# Fitting a nanobody to an anti-anti-sigma factor

The nanobody covers a mostly helical surface of its target, an anti-anti-sigma factor from the Bacteroidota/Chlorobiota group, where hydrophobic side chains lie among serines and lysines.

Target sequence: MEFKTENIELNGQTFTSVILDDESPGLSKLSELKQIILEKLETGQKFIAIDLGSVSNMNSSGLGILISCLKSVKEFQGEFVLLNPCDKLRHIFQITKLDSVFNII

Starting nanobody: QVQLVESGGGLVQAGGSLTLSCVASGRTFGIVAIGWFRQAPGKEREFVAAIYILVDHINYADSVKGRFTISRDDAKNTVYLQMNSLKPEETAVYYCAAWDLGIGSPVGDIYHYWGQGTQVTVSS

Predicted starting complex, target first:
């Protein structure tokens, strides 16, 4: 499974944006996303975004993988941003208290 | 397979302090967060505080900010809740709970493992 990527500018910094093109991504898809993020970190791309614009739902293991991605980015001294969540997904972040954990735009 | 055991509850006068402990054992490597919850008789269980172990982030309920402090001791697999300036309305059974990365559930039930609870009684 492949992920589209693009460069974007956030607050004067270039981020590598990985587009999660799945309405309700499962554990397998999100584990592959984690591996792509690790590969980018290992090649020196420390400013990472995930575009959530296509996502409408996520369960607890999926949220856990996003936290794992944040952990990895922080270990490489980088920054991690979540982009474009719909209102339903923003509500999920609020009720799980993850809106204070993630930088969400 | 994670087991959680709370301790440190008891009877305390209003304005007093208690420290609760949550000892985790078993396969703890997949734990994302440890949370504290409380349930008063006839009421729904409510969030108190959580520590997101993977990212070293802490959340508190607004009602306890400035009075409660969550901390951890990784060598003992223990999470602590220091409760200061206790109020009578904080009388409840206090539970610790763990969010495990390996278990998918609806987001209303992200804490999969629960301790048996410890009673805290705050007298006026």
């Amino acid at each position: 499974m492949e992920f589209k990527t693009e460069n974007i500018e956030l607050n004067g910094q270039t981020f590598t944006s990985v587009i999660l093109d799945d309405e309700s991504p499962g554990l397998s898809k999100l584990s592959e996303l984690k591996q792509i993020i690790l590969e980018k970190l290992e090649t020196g791309q420390k400013f990472i975004a995930i575009d959530l614009g296509s996502v409408s739902n996520m369960n607890s293991s999926g949220l856990g993988i996003l936290i794992s991605c944040l952990k990895s980015v922080k270990e490489f001294q980088g920054e991690f941003v979540l982009l474009n969540p719909c209102d339903k997904l923003r509500h999920i972040f609020q009720i799980t208290k993850l809106d204070s954990v993630f930088n969400i735009i | 397979q994670v087991q959680l055991v709370e301790s440190g509850g008891g009877l305390v006068q209003a304005g007093g302090s208690l420290t609760l402990s949550c000892v985790a054992s078993g396969r703890t490597f997949g734990i994302v967060a440890i949370g504290w919850f409380r349930q008063a008789p006839g009421k729904e269980r409510e969030f108190v505080a959580a520590i997101y172990i993977l990212v070293d982030h802490i959340n508190y309920a607004d009602s306890v900010k400035g009075r409660f402090t969550i901390s951890r001791d990784d060598a003992k697999n223990t999470v602590y809740l220091q409760m200061n300036s206790l109020k009578p309305e904080e009388t409840a059974v206090y539970y610790c709970a763990a969010w495990d990365l390996g278990i998918g559930s609806p987001v209303g039930d992200i804490y999969h493992y629960w301790g048996q609870g410890t009673q805290v009684t705050v007298s006026s």

All structures and outcomes here are computed predictions, untested by experiment. Numbering runs sequentially along each chain, without an antibody scheme. Each trial alters the parent sequence, the best nanobody so far, mainly in its binding loops (CDRs).

## Trial 1

Problem: Good or bad for binding: Ala33Ser, Leu54Glu, Ile58Thr and Leu101Phe?

Solution: Bad, by prediction. In CDR2, Glu54 gains a salt bridge to target Lys71 but leaves Ile67. In CDR3, Phe101 trades packing against target Gly64 and Ile65 for a backbone hydrogen bond to Ser61. The other substitutions make no steady contact, so lost packing may outweigh the polar gains.

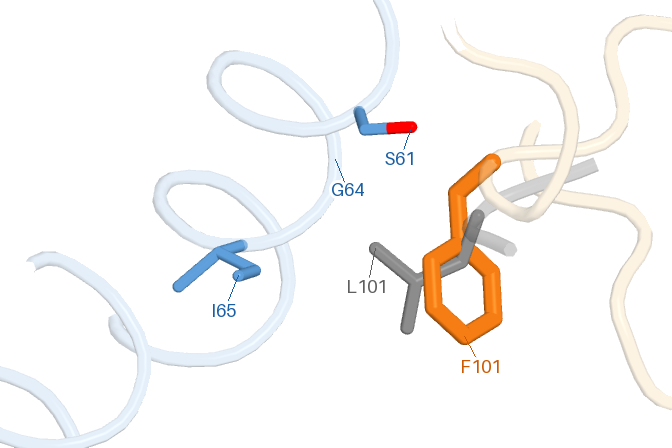
Leu101Phe (old side chain gray, new orange) with target Ser61, Gly64 and Ile65 (blue). Dashes in these pictures mark polar contacts in a single prediction; some don't hold up in repeat predictions, and the text doesn't count them.

## Trial 2

Problem: Do Val55Leu, Trp99Thr and Gly104Phe weaken or strengthen binding?

Solution: They greatly weaken predicted binding, and no reliable complex emerges. The parent's Trp99, in CDR3, covers target Leu63, Gly64, Ile67 and Leu98, a patch threonine is probably too small to span.

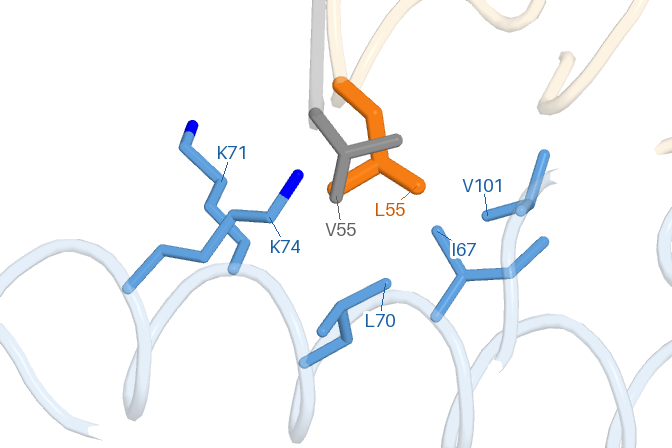
Val55Leu with target Ile67, Leu70 and Lys71.

## Trial 3

Problem: Is the Tyr52Gln, His57Gln, Leu101Asn and Ile103Leu variant a weaker or stronger partner?

Solution: Much weaker, the prediction suggests, with its placement uncertain. Removing the CDR2 rings that rest against target Leu98, Ser100 and Val101 may contribute.

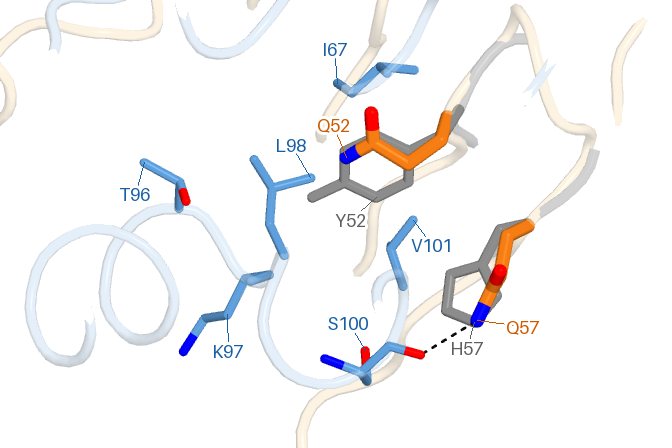
Tyr52Gln and His57Gln with target Leu98, Ser100 and Val101.

## Trial 4

Problem: Good or bad for binding: Tyr52Glu, Leu54Val and Ile110Leu?

Solution: Very bad, as modelled. The new contacts cannot be trusted, but a charge replacing the ring beside hydrophobic target Leu98 and Val101 is plausibly costly.

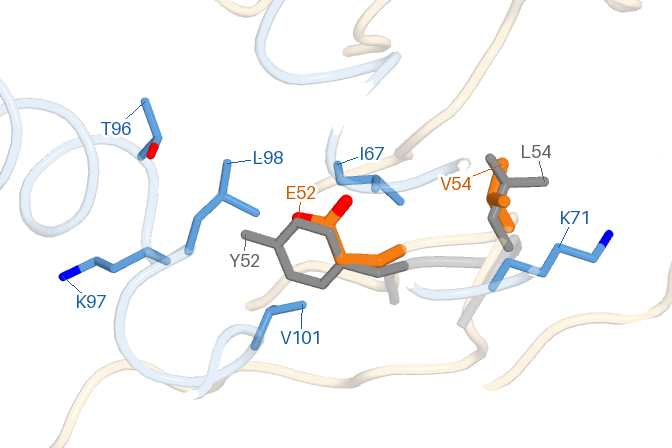
Tyr52Glu and Leu54Val with target Ile67, Leu98 and Val101.

## Trial 5

Problem: Do Tyr52Gln, Leu54Val, Gly104Arg and Ser105Val weaken or strengthen binding?

Solution: They sharply weaken computed binding. Gln52 only grazes the tyrosine's site, and Val105 lacks the hydroxyl that bonds to target Ser60. Val54 keeps leucine's contacts and Arg104 reaches target Asn59, apparently without compensating.

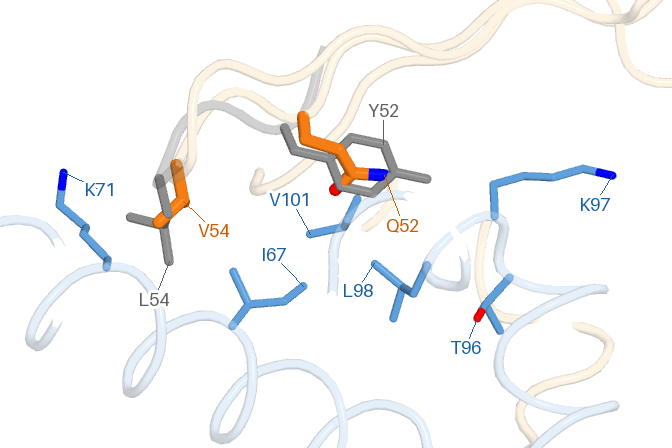
Tyr52Gln and Leu54Val with target Ile67, Lys71 and Leu98.

## Trial 6

Problem: Is the Leu54Glu, Asn59Trp, Trp99Leu and Leu101Thr variant a weaker or stronger partner?

Solution: Far weaker, by prediction. Leu99 abandons tryptophan's hydrophobic patch, and Glu54 again swaps target Ile67 for a salt bridge. These losses probably outweigh Trp59 packing against target Lys97 and Thr101 bonding to target Ser61.

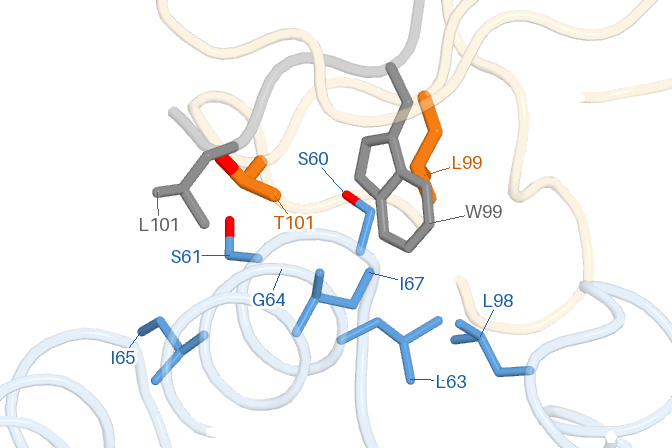
Leu101Thr and Trp99Leu with target Ser61, Leu63 and Ile67.

## Trial 7

Problem: Good or bad for binding: Tyr52Glu, Val55Gln, His57Tyr and Trp99His?

Solution: Very bad, computationally, with no dependable arrangement of the chains. More polar residues at 52, 55 and 99 likely suit target Ile67, Leu70 and Leu98 poorly.

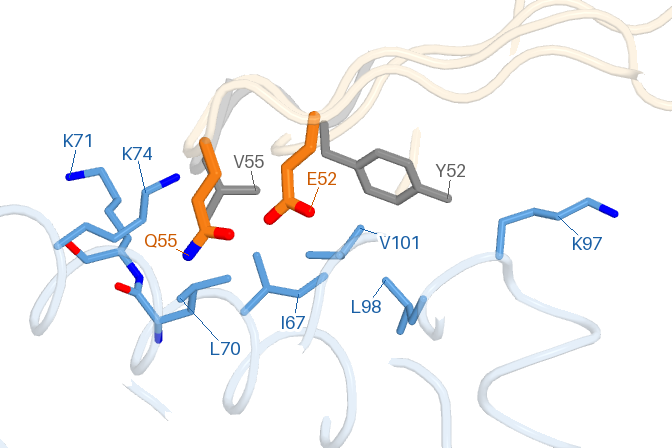
Val55Gln and Tyr52Glu, overlaid on the parent's pose, with target Ile67, Leu70 and Leu98.

## Trial 8

Problem: Do Leu54Trp, Ile103Ala, Gly104Pro and Ile110Arg weaken or strengthen binding?

Solution: They weaken modelled binding. Trp54 adds contact with target Ser68 and Arg110 bonds to the backbone of target Thr96. However, Ala103 loses a backbone hydrogen bond to target Ser60, and position 110 stops packing there, which may matter more.

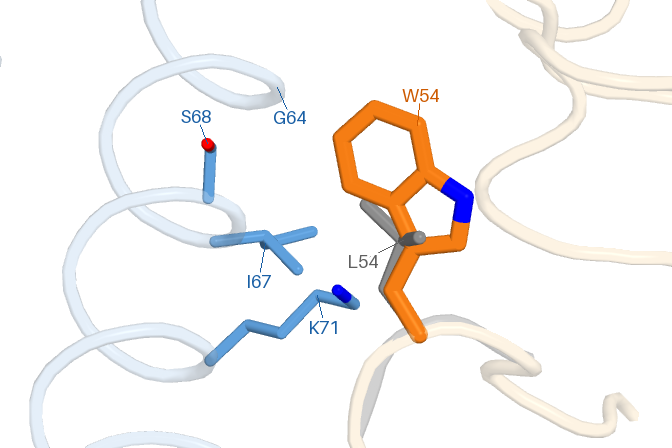
Leu54Trp with target Ile67, Ser68 and Lys71.

## Trial 9

Problem: Is the Tyr52Phe, Gly104Ala and Gly108Glu variant a weaker or stronger partner?

Solution: Much stronger, the prediction suggests, and it becomes the parent sequence. Phe52 gives up the hydrogen bond to target Thr96, but its ring stays against Leu98 and Val101 and adds Lys97, so the hydroxyl seems dispensable. Ala104 only brushes the target and Glu108 makes no steady contact. The contacts do not explain so large a gain.

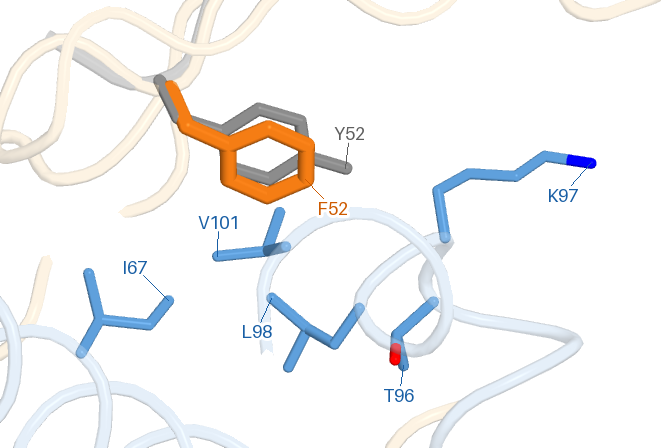
Tyr52Phe with target Thr96, Lys97, Leu98 and Val101.

## Trial 10

Problem: Good or bad for binding: Leu54Pro, Ser105Thr, Val107Pro and Asp109Thr?

Solution: Good, as modelled, and all are carried forward. Thr105 preserves the hydrogen bonds to target Ser60. Pro54 and Pro107 touch less but keep target Ile67 and Ile92, respectively. Binder Glu108 now meets target Ile95, while Thr109 has no steady contact. The prolines may stiffen their loops usefully, though no substitution is tested alone.

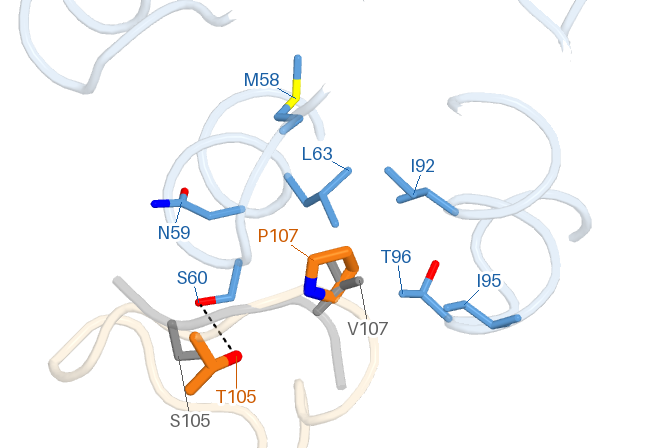
Val107Pro and Ser105Thr with target Ser60, Ile92 and Ile95.

## Trial 11

Problem: Do Gly30Asn, Leu101Pro, Ile110Leu and His112Gln weaken or strengthen binding?

Solution: They strengthen predicted binding and join the parent sequence. The backbones of Pro101 and Ala104 gain hydrogen bonds to target Ser61, while binder Gln112 and Trp99 gain bonds to target Ser60. This fuller network may explain the improvement, since Leu110 keeps isoleucine's contacts and Asn30, in CDR1, has no steady partner.

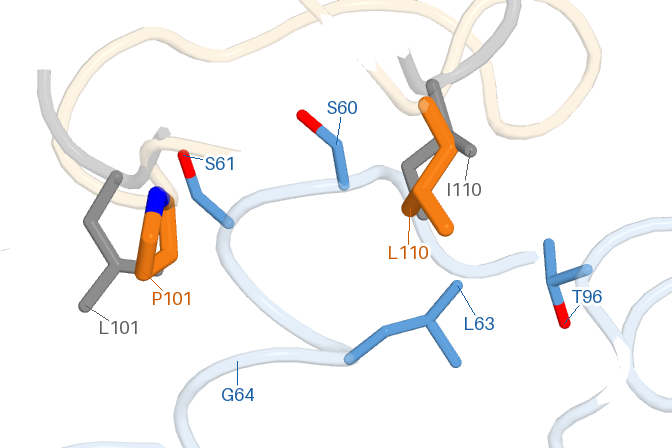
Ile110Leu and Leu101Pro with target Ser60, Ser61, Gly64 and Thr96.

## Trial 12

Problem: Is the Pro54Tyr, Pro107Ile, Glu108Tyr and Gln112Arg variant a weaker or stronger partner?

Solution: Far weaker, as computed. Ile107 packs more widely, but Tyr54 leaves target Ile67, Tyr108 leaves target Ile95, and binder positions 99 and 112 lose their bonds to target Ser60. Extra packing apparently cannot repay these losses.

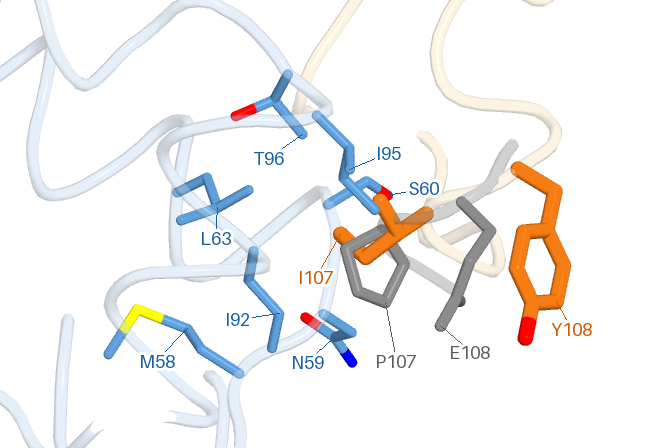
Pro107Ile and Glu108Tyr with target Leu63, Ile92 and Ile95.

## Trial 13

Problem: Good or bad for binding: His57Thr, Ile103Tyr, Ala104Leu and Thr105Ile?

Solution: Very bad, by prediction. The shorter Thr57 touches target Val101 but loses histidine's hydrogen bonds to Ser100. The bulkier CDR3 residues also shed bonds to target Ser60 and Ser61, so either site could be responsible.

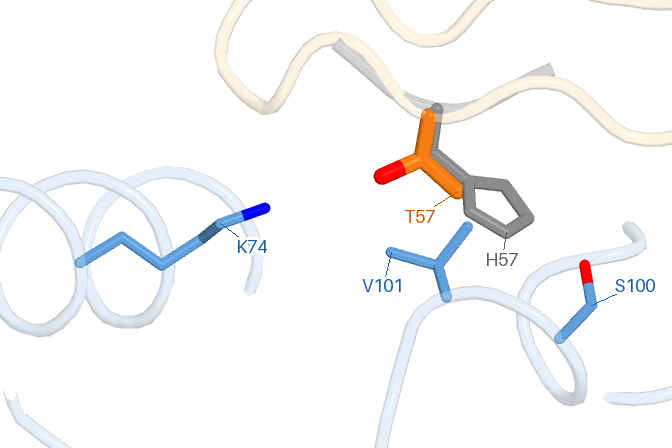
His57Thr with target Lys74, Ser100 and Val101.

## Trial 14

Problem: Do Val55Ile, Asn59Glu, Pro101Thr and Ile103Thr weaken or strengthen binding?

Solution: They greatly weaken expected binding. Glu59 and Thr103 keep their hydrogen bonds. Ile55 reaches target Val101 but loses its backbone bond to Lys74, Thr101 leaves target Gly64, and binder His57 loosens from target Ser100. CDR2 may be slightly displaced.

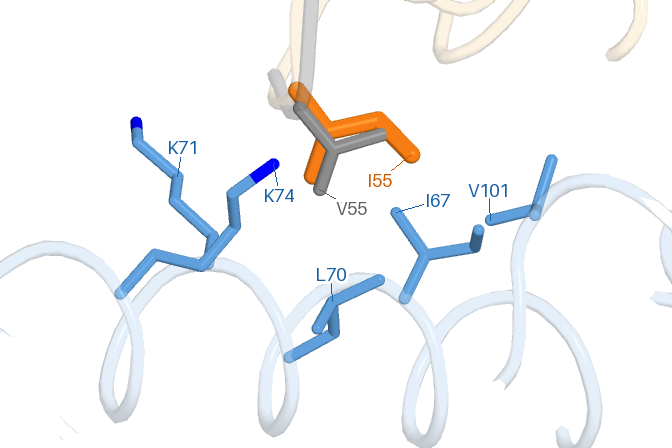
Val55Ile with target Leu70, Lys74 and Val101.

## Trial 15

Problem: Is the Pro54Gln, Ala104Tyr, Thr105Leu and Pro107Trp variant a weaker or stronger partner?

Solution: Much weaker, as modelled. Gln54 and Trp107 lose the prolines' packing. Tyr104 reaches target Leu27, but positions 104 and 105 forfeit their bonds to target Ser61 and Ser60. Such bulk probably keeps CDR3 from sitting close.

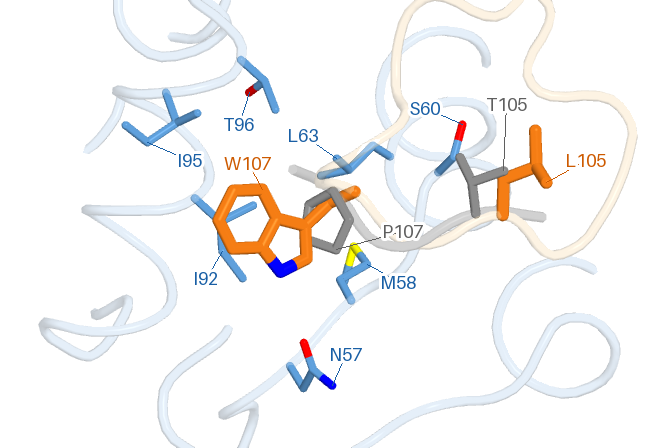
Pro107Trp and Thr105Leu with target Ser60, Ile92 and Ile95.

## Trial 16

Problem: Good or bad for binding: Asn59Gln, Pro101Leu and Thr105Asn?

Solution: Bad, by prediction. Gln59 still bonds to target Ser100 and Leu101 keeps proline's contacts, but Asn105 holds target Ser60 through its backbone alone. Losing threonine's hydroxyl or proline's rigidity may be the cost.

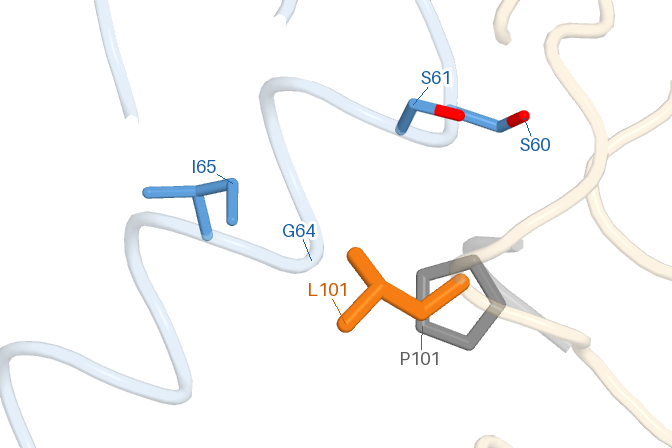
Pro101Leu with target Ser61 and Gly64.

## What this target wants

The best design combines trials 9, 10 and 11. It has a confidently modelled interface and is predicted to bind far better than the start.

Final nanobody: QVQLVESGGGLVQAGGSLTLSCVASGRTFNIVAIGWFRQAPGKEREFVAAIFIPVDHINYADSVKGRFTISRDDAKNTVYLQMNSLKPEETAVYYCAAWDPGIATPPETLYQYWGQGTQVTVSS

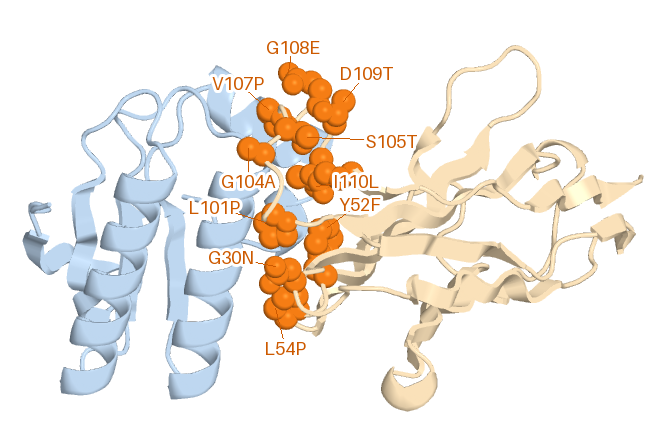
The final complex, target pale blue and binder pale orange, with side chains that differ from the start as orange spheres.

Because substitutions come in groups, preferences at single positions are inferences. The predictions favor aromatic Phe52 and Trp99 over the target's hydrophobic patch around Leu98, compact Pro54 and Val55 against target Ile67 and Lys71, and polar His57 and Asn59 bonding to target Ser100.

In CDR3, they favor a backbone lying close to target Ser60 and Ser61, with proline at 101, a small residue at 104, a hydroxyl at 105 and a hydrogen-bonding glutamine at 112. Nonpolar Pro107 and Leu110 cover target Ile92 and Thr96.

They disfavor polar replacements for the ring at 52, smaller residues at 99, bulk at 104 and 105, and new contacts bought at the expense of existing packing or the bonds to the target's serines.